The surface covered by this nanobody (VHH) is a patch of helices, loops and strands on the glycerol-3-phosphate regulon repressor from Enterobacterales. It is largely polar and rich in arginine, with a few aliphatic side chains. No structure or outcome described here was measured; all are computed predictions.

Target sequence, possibly a single domain: MCFFGFAVKKFAKIGLSFFDSPTILKSYLAKRFNLTIVTNDFSITQSLMDKPQLNLFHTGGLVDKRNYSCVGNSAAMVLRNLNIDIAFISTSSWDLEHGVSTPHEEKVFVKQTLLEISRRNILISDSSKYGKYGMFRVCSLSSLNDIICDEKLPLLIQQQLHELNVELHIVNV

Starting nanobody sequence: QVQLVESGGGLVQAEGSLRLSCLVSGDTSNAFSIGWYRQAPGKQREFVARIIRGGRLDYADSVRGRFTISKDNSKKTLYLQMGSLQPEDTAVYYCRLIGVDAYWGQGTQVTVSS

A model of the two together, with the target as the first chain:
């Protein structure tokens, strides 16, 4: 079961979700009705455009052509007017000491706004991204409700996450 | 460093009322939200209610209309007024502050007898 298949199966009864990873969820979301997907990403929007059972909401804002997404204050302000049940947050770098971080300052504000407005914040990231950190801090791991990661995450780290009251979901990949 | 201490839990009969308090200490000027979560035995913690930065209130559908969240900044206290309580509201209730760092309280038990 891949990360996103697990996430959809476990959390799918929740009606409003944010996704910020371009590889995400096409095949798993097609099975859901009355789900609203909120995204800042154009690739996610394009891949879901032909799914009439899904409601799509794009934040708009300043276009970051490198990442096929919108960033900046305008995107964040649109998000602030929403009630988000679940945010699925991706990152290129995370660890116990630095939390979730990024080398790209422009991503911080949008990700922190998601933390502000979402009832449940779920990090989806594979173990190869663990132990890395970027210049700009997004949040500590304690600000997350759940982490979905693969089985190659070291067992000591898995135990330490349990002690932070963060629900860890290990998916065999 | 933020600390959160809940109080006000207890045993109450169905249809009864209870007010929970969360005493907040430390610097909270940059918090994104502060609110209440609950955990029934054998279940995951679930969202109950919160105050988002800017004052917007957010309630889970299961408690909307029965619970009221509020805060008193002078007393540094967050409140959850719970009315029309049902046995399914039985849980440990946790105060939670979310910012760049997040904090949980230790929880207070609420038990609603039928």

Residues are numbered sequentially along each chain, not by an antibody scheme. At the start, Phe32 in the binder's CDR1 lay against a target helix at Gln112, Leu115 and Glu116. CDR2 faced the target's Arg80 to Asn83 and Glu116 to Arg119, while CDR3 ran past its Arg137, Ser140, Ser142 and Ser143. Each design was built on and compared with the template, the best sequence up to that point.

Incorporating F32L+I52R+I98V was predicted to leave affinity about the same. In CDR2, Ile52 had only grazed the target's Glu116, whereas Arg52 hydrogen-bonded to its Asn83 and the backbone of Arg80 and Leu82, and packed against Ile117. Val98 in CDR3 settled against target Leu115. However, Leu32 no longer reached target Gln112, and other contacts disappeared, including the salt bridge from Asp58 to target Arg119. Gains and losses may have cancelled, and the template was retained.

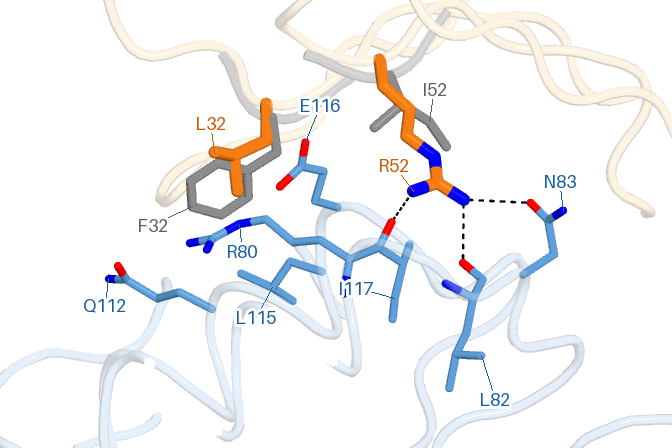
F32L and I52R near target Arg80, Leu82, Gln112 and Glu116, with old side chains in gray, new ones in orange and target residues in blue. Dashes in these pictures mark polar contacts in a single prediction; the text follows the consensus of the predictions, so the two can differ.

Next, D58N+V100R+A102P was examined, and predicted binding was greatly diminished. No reliable binding pose emerged, so only the old contacts offered clues. Asn58 removed the charge that had paired with target Arg119, and Arg100 put a positive charge where valine had packed against target Arg137. Proline also lacks the backbone NH that Ala102 may have used to bond to target Ser142. Any of these could have been responsible.

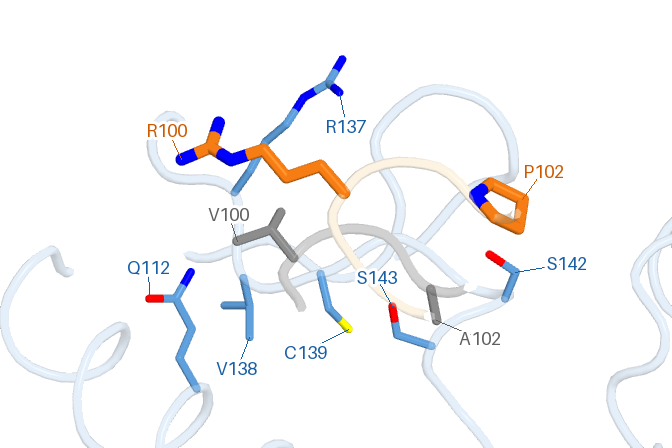
V100R and A102P beside target Arg137, Ser142 and Ser143.

The I52H+V100E variant's engagement with the target likely faded. His52 gained hydrogen bonds to target Asn83 and the Glu116 backbone, and Glu100 formed a salt bridge with target Arg137. Yet position 100 lost its packing on that arginine and its backbone bond to target Ser143, and binder Arg50 came close to the like-charged target Arg119. An exposed salt bridge competes with water and may not have repaid these costs.

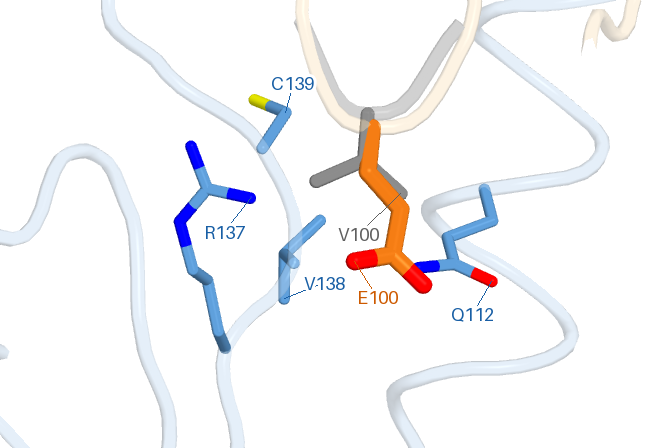
V100E with target Gln112, Arg137, Val138 and Cys139.

For I52R+I98V+V100I, the predicted outcome was an improvement in binding. Arg52 replaced a marginal contact with hydrogen bonds to the target backbone at Arg80 and Leu82, a salt bridge to Glu116 and packing on Ile117. Arginine suits such a site because its long side chain ends in several hydrogen-bond donors, although the binder's Arg56 gave up its bonds to the same backbone. Val98 only brushed target Leu115. Ile100 preserved the backbone bonds to target Ser140 and Ser143, and Asp101 gained a bond to Ser140. No single replacement could be credited, and all three entered the new template.

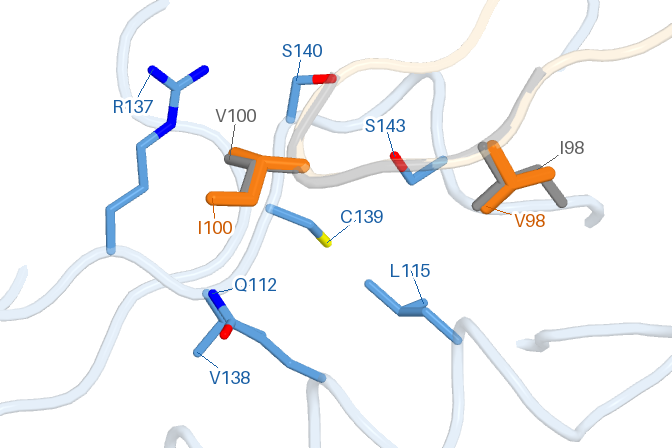
V100I and I98V near target Leu115, Arg137, Ser140 and Ser143.

Incorporating R52P+G55D was predicted to reduce affinity. Pro52 lost the arginine's hydrogen bonds, salt bridge and packing, keeping only a faint contact with target Glu116, while Arg56 recovered its bond to the target's Arg80 backbone. Position 55 made no lasting contact as either glycine or aspartate. Besides removing contacts, proline restricts the backbone and may have strained CDR2.

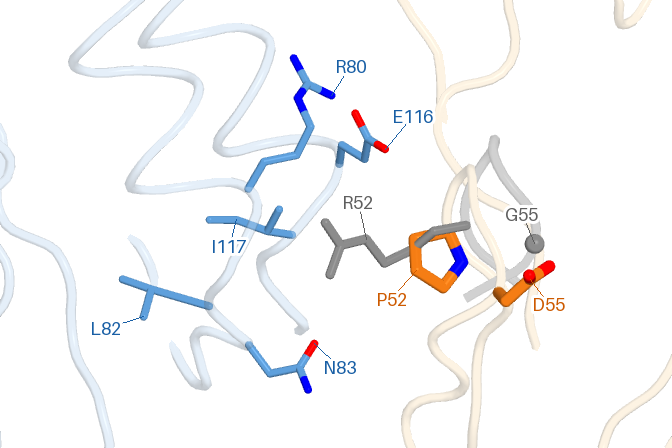
R52P and G55D opposite target Arg80, Leu82, Glu116 and Ile117.

When R52F+G99N+I100L was examined, modelled binding fell sharply. Phe52 packed on target Ile117 but could make none of the arginine's polar contacts. Asn99 lost the backbone hydrogen bond that glycine had made to target Ser143. Leu100 kept its backbone bonds and reached target Gln112, while Phe32 lost its packing on that residue and on Leu115. With contacts altered in all three loops, the cause could not be assigned to one replacement.

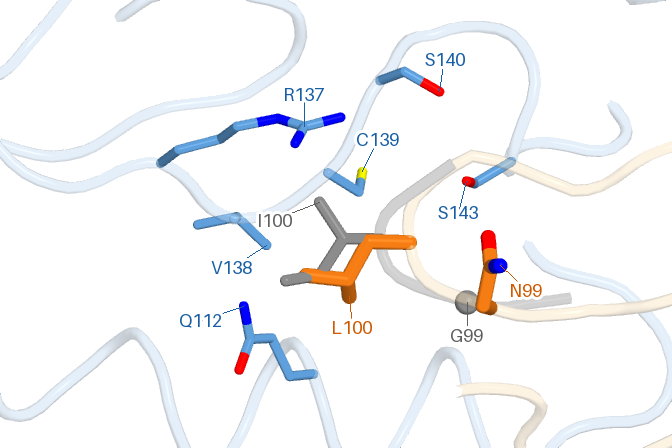
I100L and G99N near target Gln112, Arg137, Ser140 and Ser143.

The D58E+G99L+I100T variant's engagement likely weakened severely, and the model could not place it with confidence. In this template Asp58 had only skimmed target Asn83, and glutamate conserved its charge. The other two replacements fell where the CDR3 backbone bonded to target Ser140 and Ser143. A bulky leucine in place of glycine, or a polar threonine in place of isoleucine, could have disturbed that close fit.

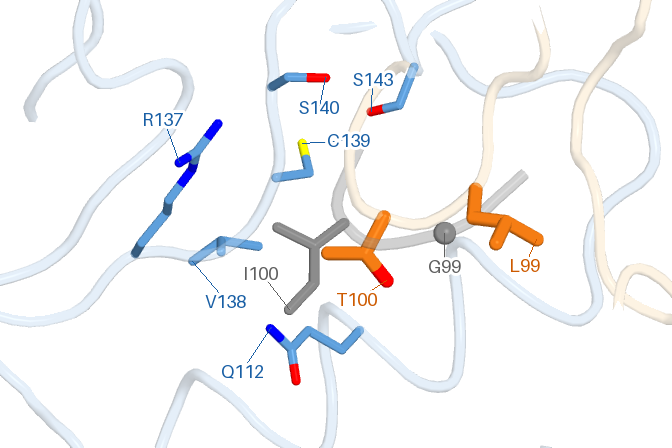
I100T and G99L alongside target Arg137, Ser140 and Ser143.

The binder was then changed by R56N+G99T, and the computed outcome was a decline in binding. Arg56 had loosely touched the target from Arg80 to Asn83, and the shorter asparagine made no stable contact. Thr99, like Asn99 earlier, lost the backbone bond to target Ser143, although Ala102 picked up a bond to that serine. The repeated loss suggested that position 99 needed glycine's small size or backbone freedom.

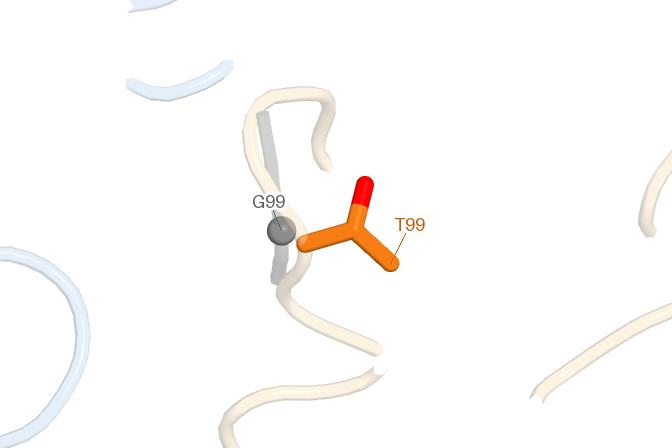
G99T, with no target residue near enough to be drawn.

Incorporating F32L+D101Q was predicted to reduce affinity drastically, leaving no dependable pose. Phe32 had covered the target helix, and Asp101 had formed a salt bridge with target Arg137 and a hydrogen bond to Ser140. Glutamine can hydrogen-bond but cannot offset the arginine's charge. Since F32L had earlier been compatible with a bound pose, the loss of Asp101 was the likelier cause.

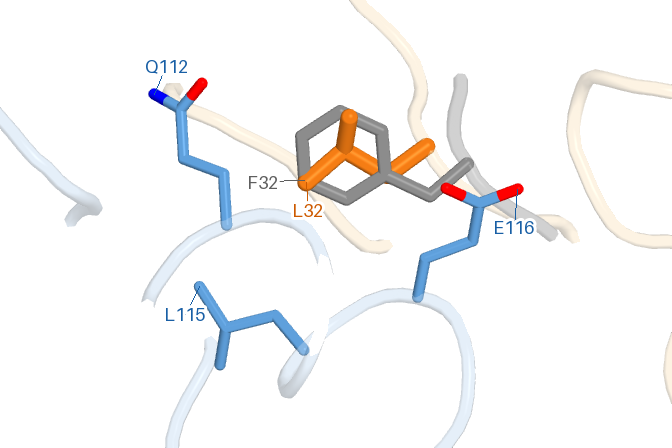
F32L against target Gln112, Leu115 and Glu116.

The pair R52M+G55D was examined next, and predicted binding was essentially unaffected. Met52 made only light contact with target Glu116 and Ile117, and Asp55 again made no stable contact. Binder Arg50 shifted its packing from target Ile117 to Arg119. This design differed from R52P+G55D only at position 52, so methionine was better tolerated than proline, perhaps because it is flexible. It also showed that the arginine's polar contacts were dispensable in this setting. The template was kept.

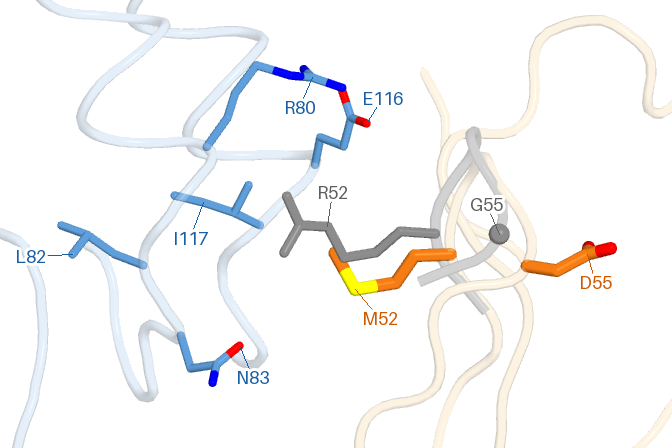
R52M and G55D facing target Arg80, Asn83, Glu116 and Ile117.

The R52E+A102L variant's engagement likely fell steeply, as no credible complex was obtained. Glu52 reversed the charge at a position facing target Glu116 and backbone carbonyls, which would be expected to repel it. Leu102 added bulk where alanine had fitted against target Ser143 and bonded through its backbone to Ser142. Repulsion and crowding were both plausible and could not be separated.

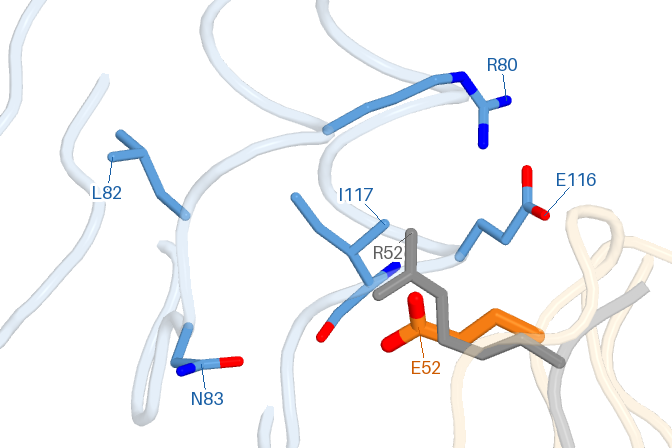
R52E with target Arg80, Leu82, Glu116 and Ile117.

With N30S+F32L in CDR1, the predicted outcome was a decline in binding. Position 30 had no persistent target contact before or after. Leu32 still packed on target Leu115 and Glu116 but not Gln112. In addition, Arg52 lost its salt bridge to target Glu116, and Arg53 lost its packing on that residue. The smaller side chain may have supported the neighbouring CDR2 contacts less well than an aromatic ring.

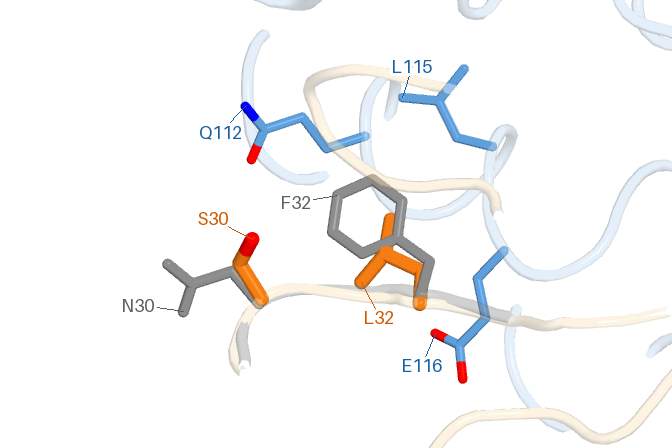
F32L and N30S near target Gln112, Leu115 and Glu116.

Incorporating R53L+D58R+D101G was predicted to cause a large loss of affinity, and no binding mode could be assigned confidently. Leu53 removed a like charge near target Arg80, but also a salt bridge to Glu116. Arg58 added positive charge near an already basic surface. Gly101 eliminated the side chain that had held target Arg137 and Ser140, echoing the result with D101Q without isolating that position.

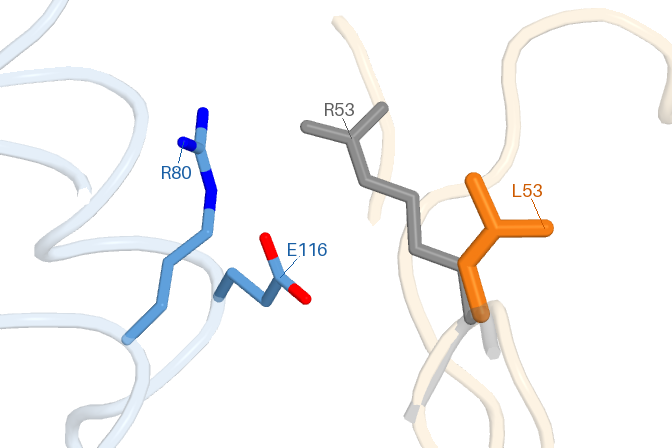
R53L near target Arg80 and Glu116, with the variant superimposed on the earlier design's pose.

When D58Y+Y59D was examined, computed binding was diminished. Tyr58 packed on target Asn83, which aspartate had scarcely reached, and Asp59 kept the backbone hydrogen bond to target Arg119. The only loss noted was the bond from binder Arg50 to the target's Glu116 backbone. These modest shifts did not clearly explain the decline.

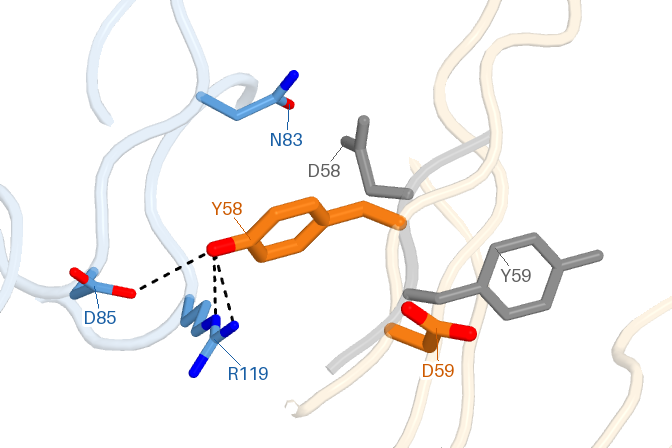
D58Y and Y59D beside target Asn83, Asp85 and Arg119.

The F32Y+L57F variant's engagement with the target likely intensified. Tyr32 kept an aromatic ring against target Leu115 and Glu116, though it no longer packed on Gln112. Phe57 brushed target Asn83, where leucine had made no regular contact, and Arg56 regained a hydrogen bond to the target's Arg80 backbone. The contacts explained the gain only weakly, and it could have come from either replacement. Both were carried into the new template.

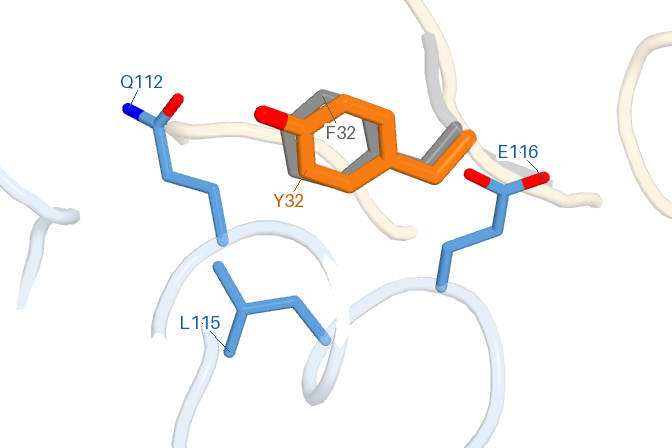
F32Y against target Gln112, Leu115 and Glu116.

The change G99I+D101Y produced a steep decline in predicted binding, with no trustworthy pose. Ile99 placed a branched side chain where glycine's backbone had bonded to target Ser143. Tyr101 replaced the carboxylate paired with target Arg137 with a large neutral ring. Both replacements affected positions where every earlier change had accompanied a decline.

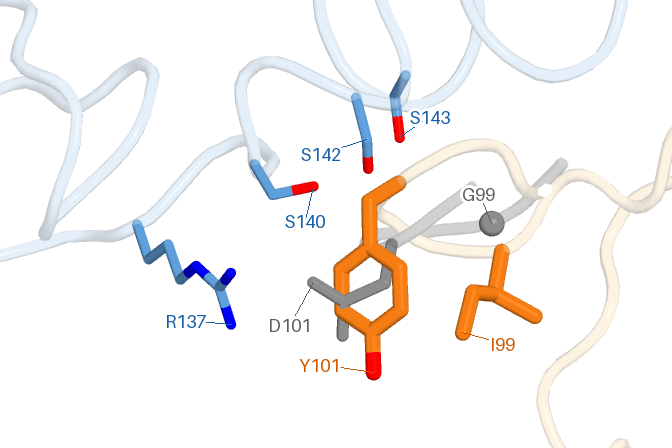
D101Y and G99I near target Arg137, Ser140 and Ser143, with the variant overlaid on the earlier design's pose.

Incorporating Y32G+Y59H+I100V was predicted to reduce affinity. Gly32 gave up the packing on target Leu115 and Glu116, and Arg53 also stopped packing on Glu116. His59 and Val100 preserved their backbone hydrogen bonds, but Val100 lacked the packing on target Arg137 that isoleucine made in this template. Reduced nonpolar contact in CDR1 and CDR3 was a plausible cause.

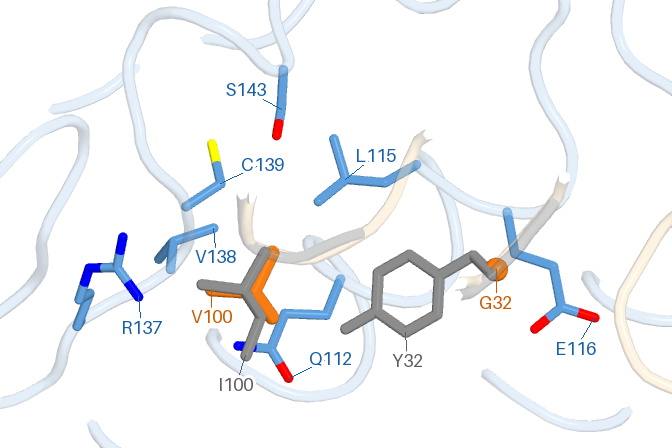
I100V and Y32G near target Leu115, Glu116, Arg137 and Ser143.

The best design overall carried F32Y+I52R+L57F+I98V+V100I. It was predicted to bind far better than the starting nanobody, and its interface was modelled with confidence.

Final nanobody sequence: QVQLVESGGGLVQAEGSLRLSCLVSGDTSNAYSIGWYRQAPGKQREFVARIRRGGRFDYADSVRGRFTISKDNSKKTLYLQMGSLQPEDTAVYYCRLVGIDAYWGQGTQVTVSS

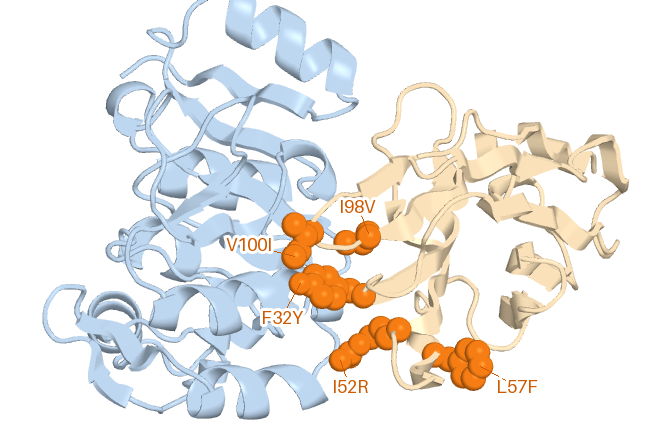
The whole final complex, with the target in pale blue, the binder in pale orange and side chains that differ from the start as orange spheres.

Taken together, the predictions favored a CDR3 that lay close to the target and bonded through its backbone to Ser140, Ser142 and Ser143. This meant glycine at binder position 99, alanine at 102, and aspartate at 101 to pair with target Arg137. Position 100 did best in designs with isoleucine, which packed on the same arginine. On the target helix, the predictions favored an aromatic residue at binder position 32, covering Leu115 and Glu116.

In CDR2, the favored design used Arg50, Arg52, Arg53 and Arg56 to engage target Glu116 and nearby backbone carbonyls, although methionine was tolerated at 52. Phe57 was retained beside Asp58, which paired with target Arg119 in the final model. The framework residues Tyr37, Gln44 and Phe47, never varied, contacted target Arg119 and Arg120.

The predictions argued against larger residues at binder positions 99 and 102, loss of the acid at 58 or 101, a charge at 100, proline or glutamate at 52, and a smaller side chain at 32. Because every design combined replacements, these preferences remain inferences, best supported at positions 99 and 101, where several different residues all accompanied weaker predicted binding.